# Side-chain changes in a minibinder against aspartyl-tRNA(Asn) amidotransferase

The target is aspartyl-tRNA(Asn) amidotransferase from Bacillota, possibly a single domain of it.

Target sequence: MIGLIDKGTISNKIAKTVFKEMLESGKLPQQIVEEKGLVQISDEGAIKSIVEQVVAANPQSVEDFKAGKQKAIGFLVGQVMKESKGKANPALVNQLLAEVLSR

Starting binder: SISAAEAILILMRKAENSNDEDLRVGFVNFVQSVRLVKKSPDPSELLGVARGIFGYMLKEFLGKSPDEIERISDDLIEMVKEMKANQ

This is the structural model for those sequences.
Amino acid sequence: MIGLIDKGTISNKIAKTVFKEMLESGKLPQQIVEEKGLVQISDEGAIKSIVEQVVAANPQSVEDFKAGKQKAIGFLVGQVMKESKGKANPALVNQLLAEVLSR
Amino acid sequence: SISAAEAILILMRKAENSNDEDLRVGFVNFVQSVRLVKKSPDPSELLGVARGIFGYMLKEFLGKSPDEIERISDDLIEMVKEMKANQ
Repeated sequence: MIGLIDKGTISNKIAKTVFKEMLESGKLPQQIVEEKGLVQISDEGAIKSIVEQVVAANPQSVEDFKAGKQKAIGFLVGQVMKESKGKANPALVNQLLAEVLSR
Repeated sequence: SISAAEAILILMRKAENSNDEDLRVGFVNFVQSVRLVKKSPDPSELLGVARGIFGYMLKEFLGKSPDEIERISDDLIEMVKEMKANQ
């Protein structure tokens, strides 16, 4: 095989397969799963504080979300992850962001 | 211009090969956010959460521009919706 398009297509298919298997099995490579290095922030009060800061700092994104613009929640979550260095629990981020934005 | 699946594989390899705790935890959280989408009967907000985590990682760990993040994230959403529909 000498076609770059064929190799690119195979690479993308392989990448999708690897991701699908990771999602279905729940298995992550062992080098990623270092117990001490994988400290997730699950303290509801800490995450809520970050969410409140992010919401207060981004009034346009909040307005867009309330107008039904679905991409606005992705931006707000991105800011929450930036402030938490990627450590905030995704389920709690969703819960607390919805709670804060409904007020 | 890379696909969402290719970006995920690159992020995974970087997480495997570095001592960067933020990258490792972020990747685990990203995977969890997609698993939440797949399990939810009403995933619209959770799709936004997965998109947000992914966008953070594309910027922070791969240095992608805002335009690149938008395109790759749109591809993520399409792929995740397809995977959910086929489960």

All structures and binding effects described here are computed, and none is measured.

## Helices 1 and 3 at nonpolar patches

The first variant carries A5L, in binder helix 1, where the alanine rests against target A15 and K16. The binder is predicted to end up binding far worse, and the starting design remains the incumbent. The complex cannot be modelled reliably, so new contacts are unknown; leucine may be too bulky for this spot.

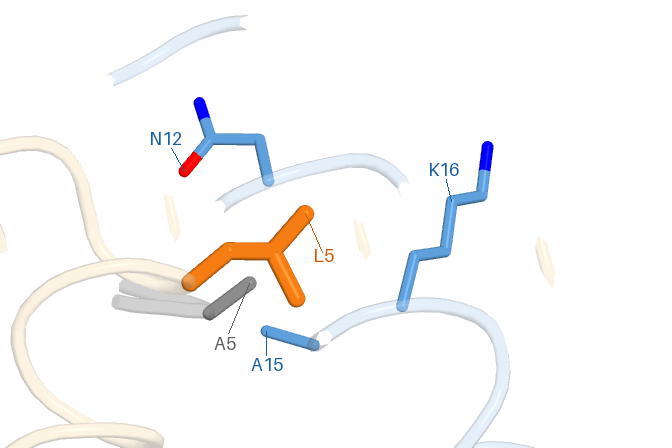
A5L beside target N12, A15 and K16, with the old side chain gray, the new one orange and target residues blue. The close-ups each come from a single predicted structure, whose polar contacts are dashed; the discussion ignores those that don't recur across predictions.

E16L, farther along helix 1, replaces a glutamate touching target P29 and I32. In this binder, the change barely alters predicted binding and is not kept. Leucine meets target L28 and I32 while neighboring contacts reshuffle, so gains and losses probably cancel.

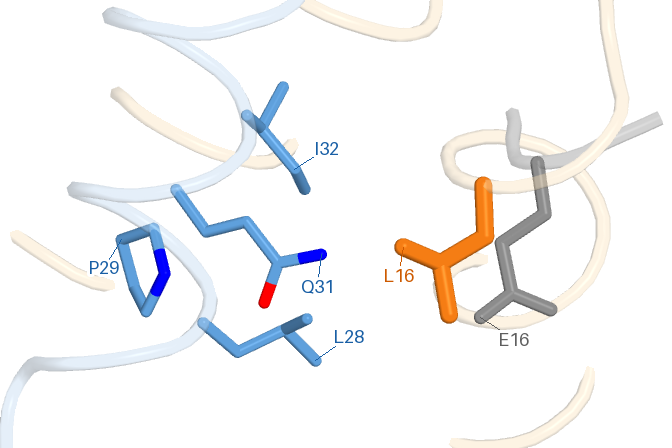
E16L with target L28, P29, Q31 and I32.

In helix 3, I53L alters a residue lying against target M81 and P90. After I53L, the binder is expected to lose affinity relative to the incumbent, which stands. The modelled arrangement is too uncertain to assign contacts. Since the two side chains are isomers, isoleucine's branching pattern may be what fits.

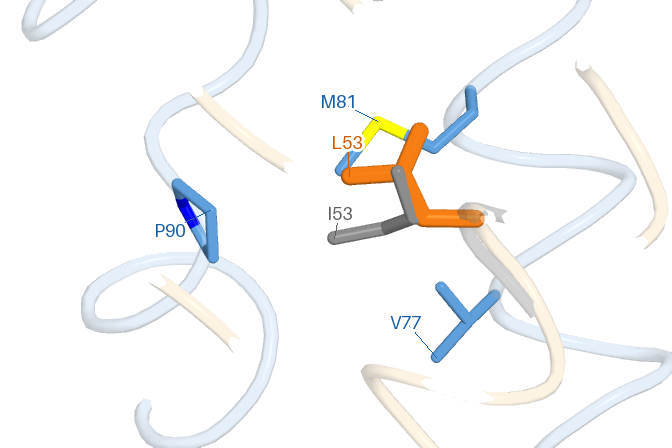
I53L with target V77, M81 and P90.

## Lysines and loops of the target

G26S adds a side chain in helix 2, where glycine only grazes target G86. The complex with this variant is predicted to be tighter, making it the incumbent. Serine only brushes target K85 and G86, although binder R35 gains packing against target L23. These contacts explain little; replacing a flexible glycine may steady the helix.

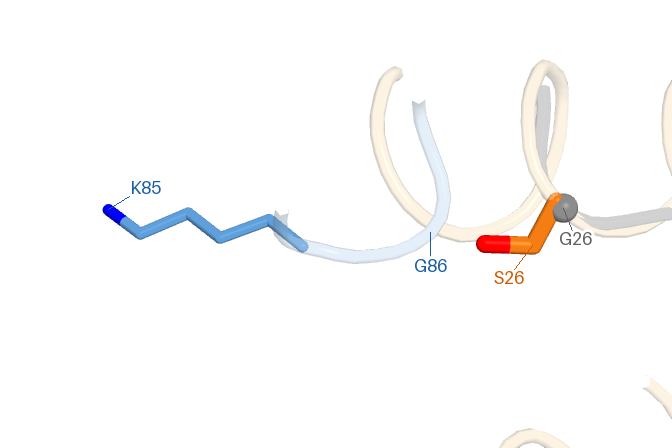
G26S with target K85 and G86.

E70K reverses the charge of a helix 4 residue that forms a salt bridge with target K71. With this change, the binder ends up with weaker predicted binding, and E70 stays. The new lysine sits near K71, and binder R51 loses its packing there. Trading attraction for repulsion is the likely cause.

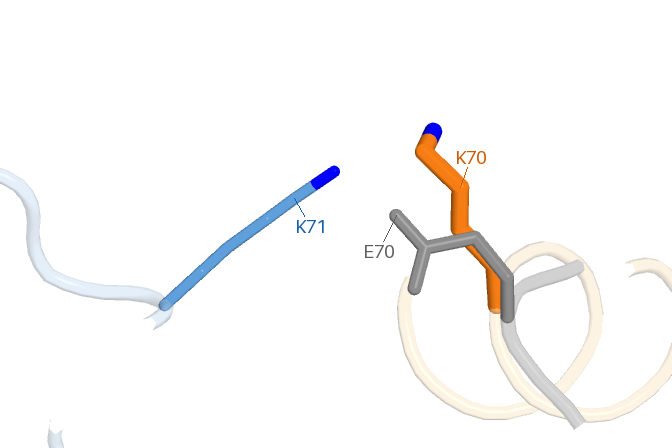
E70K with target K71.

D22E lengthens an acidic side chain in helix 2 that touches target K85 and pairs with target K87. In this binder, D22E greatly boosts predicted binding and is carried forward. Glutamate keeps the K85 contact but lacks the salt bridge; meanwhile binder M12 gains target V18 and binder V25 loses target L38. The contacts do not account for so large a gain, though glutamate's greater helix propensity may contribute.

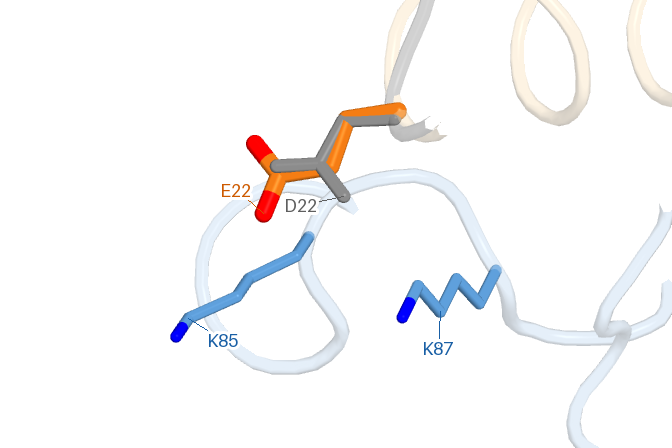
D22E with target K85 and K87.

V25T swaps a methyl for a hydroxyl on a helix 2 residue that contacts target Q40 and K87. After V25T, the binder shows a computed gain in affinity, and the change joins the incumbent. Threonine keeps both contacts and hydrogen bonds to the backbone of target V39, while binder S26 now bonds to that of target G86. A polar group on a valine-like shape appears to suit these loops.

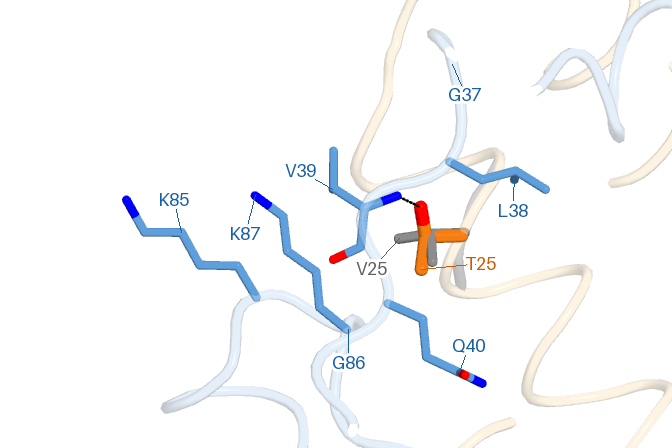
V25T with target G37 to Q40 and K85 to K87.

T25S removes the methyl from that threonine, which bonds to target V39 and lies against Q40 and K87. The resulting complex is predicted to be less tight than the incumbent's, so threonine stays. Serine retains the V39 bond but loses Q40, and the bonds from binder S26 to target G86 and binder N29 to target K87 disappear. The methyl probably helps hold this network in place.

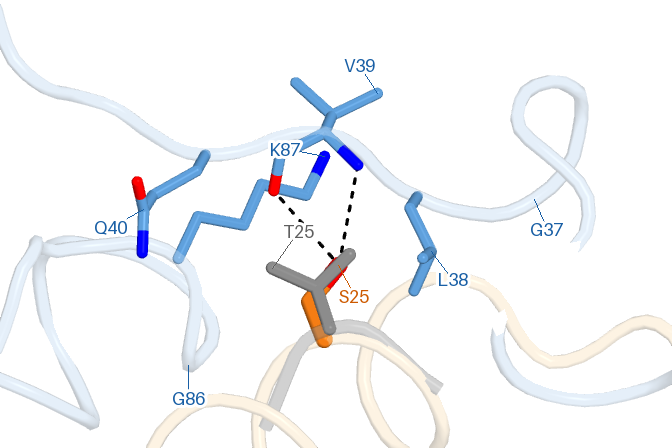
T25S with target G37 to Q40, G86 and K87.

Q32W, also in helix 2, replaces a glutamine that hydrogen bonds to target Q40 and touches P90. The binder ends up binding worse in the prediction, and the change is dropped. Tryptophan leans on Q40 without the hydrogen bond and no longer contacts P90, suggesting that aromatic bulk cannot substitute for the slim amide.

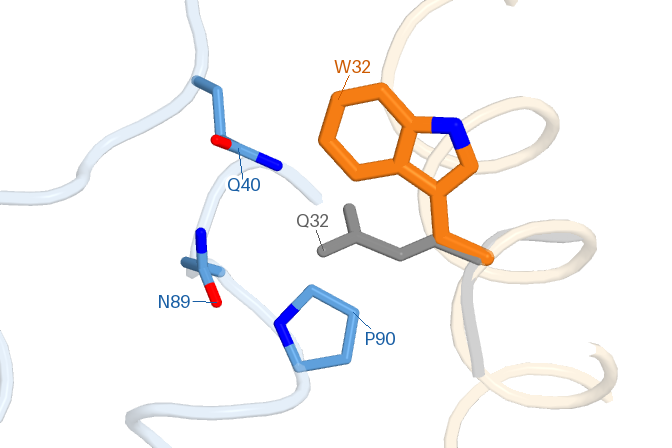
Q32W with target Q40, N89 and P90.

## Helix 3 and the flanks of helix 2

E45M changes a helix 3 glutamate that makes only glancing contact with target I73, N94 and A98. In this binder, E45M improves predicted binding and is adopted. Methionine settles against target I73, L97 and A98, a hydrophobic patch that plausibly prefers a flexible nonpolar chain to a carboxylate. Elsewhere, binder D74 gains a salt bridge with target K71, and binder E16 reaches target Q31.

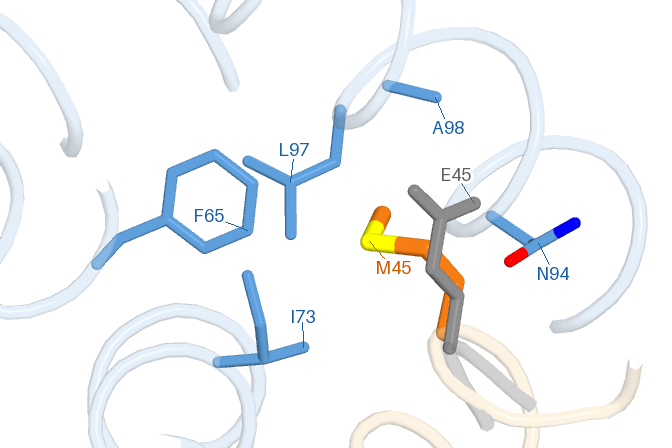
E45M with target F65, I73, N94, L97 and A98.

T25V restores valine where threonine bonds to the target V39 backbone and contacts V39, Q40 and K87. After T25V, the binder is expected to lose affinity, so the incumbent holds. Valine keeps Q40 and K87 but loses V39 altogether. Together with the serine variant, this suggests that both the hydroxyl and the methyl matter.

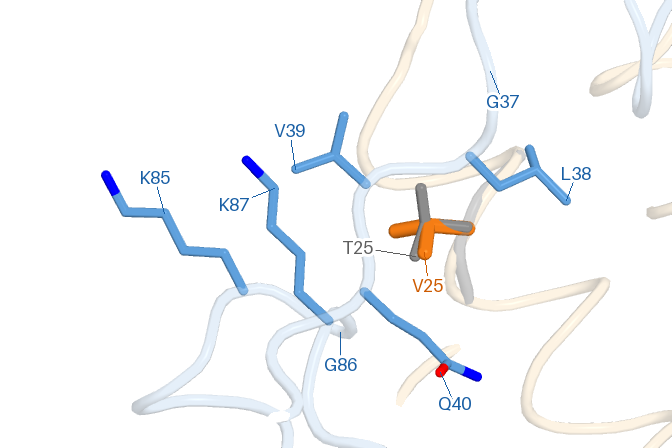
T25V with target G37 to Q40 and K85 to K87.

E21D shortens a helix 2 side chain that lies against target G37 and V39. The complex is predicted to be about as tight as the incumbent's, and E21 is retained. Aspartate touches only G37, and binder E16 and R24 lose packing against target Q31; these contacts apparently contribute little.

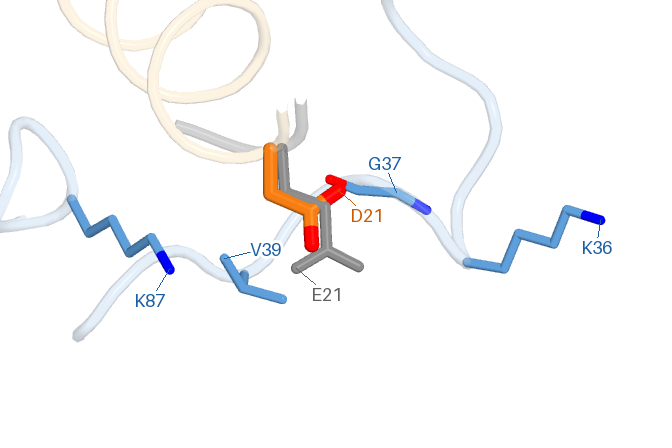
E21D with target K36, G37, V39 and K87.

V49T introduces a hydroxyl in helix 3, where valine contacts target V77, P90 and N94. The binder ends up with predicted binding much as before, and the change is not taken up. Threonine keeps V77 and N94, hydrogen bonds to the latter and loses P90. The new bond may just offset the lost nonpolar contact.

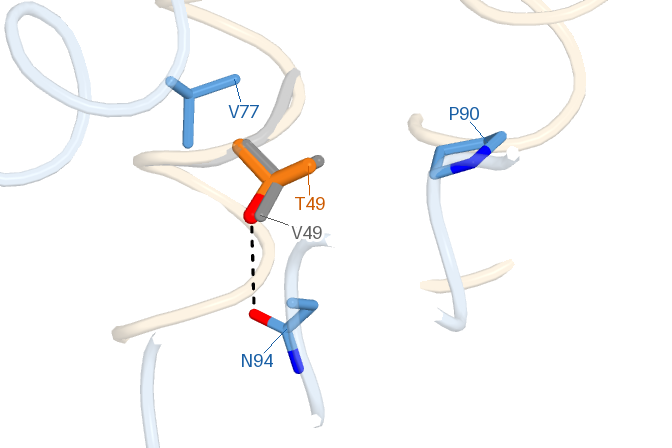
V49T with target V77, P90 and N94.

Y56F removes the hydroxyl from a helix 3 ring resting on target M81, K82, K85 and G86. In this binder, Y56F leaves computed binding essentially unaltered, and tyrosine stays. Phenylalanine makes the same contacts, so the ring probably does the work.

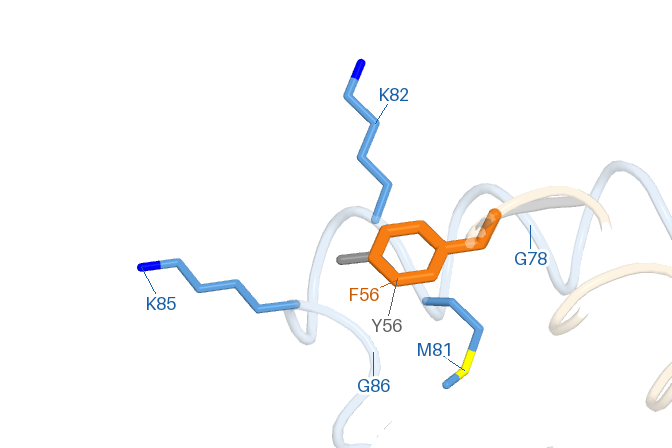
Y56F with target G78, M81, K82, K85 and G86.

## Helix 2 and the target backbone

R35N replaces an arginine that hydrogen bonds to the backbone of target L23. After R35N, predicted affinity is roughly on a par with the incumbent's, which is kept. Asparagine scarcely reaches L23, and binder M12 loses target M22. The arginine's bond thus seems dispensable, perhaps because water can replace it.

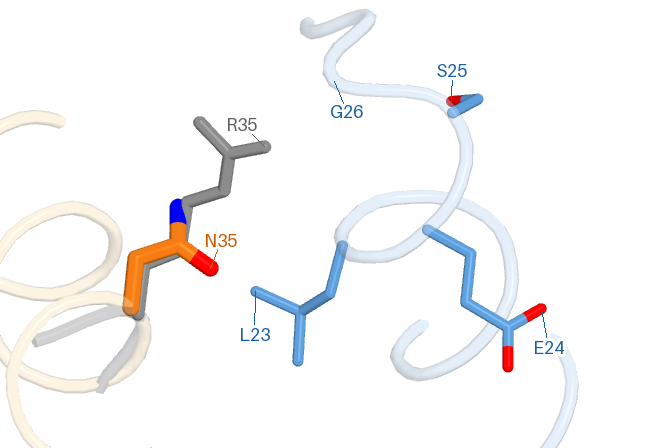
R35N with target L23, E24, S25 and G26.

N29Q extends an amide that hydrogen bonds to target Q40 and the backbone of G86, K87 and A88, and also touches P90. The complex with this variant is predicted to be less tight, and N29 remains. Glutamine preserves most of these contacts but loses the G86 bond, while binder Q32 loses its bond to target Q40. The extra methylene likely pushes the amide out of register with the loop.

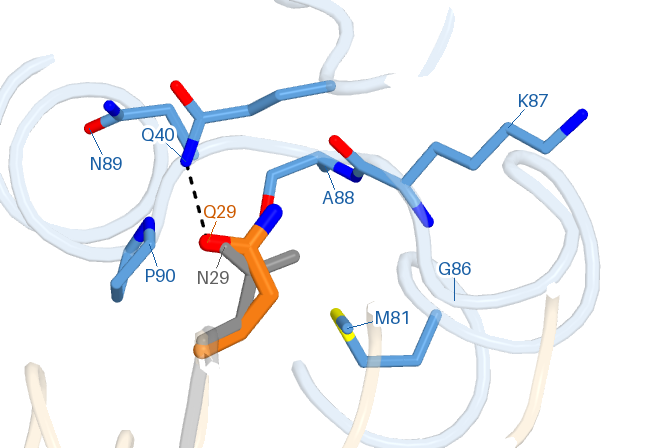
N29Q with target Q40, M81 and G86 to P90.

## What the predictions favor

The best design overall carries D22E/V25T/G26S/E45M. Its interface is modelled with confidence, and it is predicted to bind far better than the starting binder.

Final binder: SISAAEAILILMRKAENSNDEELRTSFVNFVQSVRLVKKSPDPSMLLGVARGIFGYMLKEFLGKSPDEIERISDDLIEMVKEMKANQ

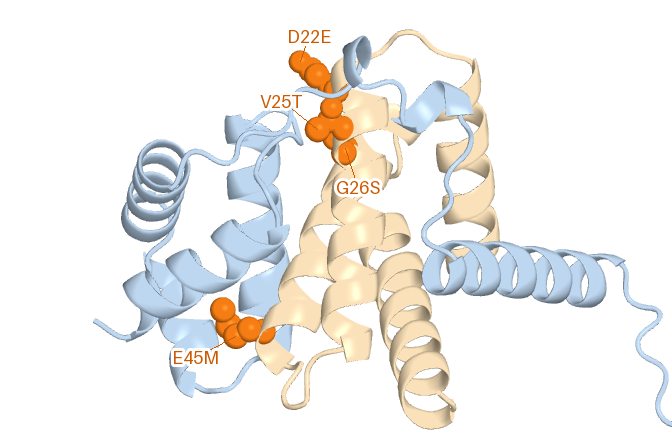
The whole final complex, with the target pale blue, the binder pale orange and side chains that differ from the start as orange spheres.

The predictions favor closely fitted polar side chains where binder helix 2 meets the target loops around V39 and G86: threonine at 25, serine at 26, asparagine at 29 and glutamine at 32. Glutamate is strongly preferred to aspartate at 22, for reasons the contacts leave open.

Nonpolar sites favor particular shapes: a small alanine at binder position 5, methionine at 45 against target I73, L97 and A98, and isoleucine at 53 against target M81. An acidic residue at binder position 70 suits target K71. Binder positions 16, 21, 35, 49 and 56 tolerate the changes tried. Binder I8, F30, V34, M79 and M83 surround target F19 in the model, but their preferences are untested.

The predictions argue against added bulk at binder positions 5 and 32, leucine at 53, a longer amide at 29, a positive charge at 70, and removing either the hydroxyl or the methyl of T25.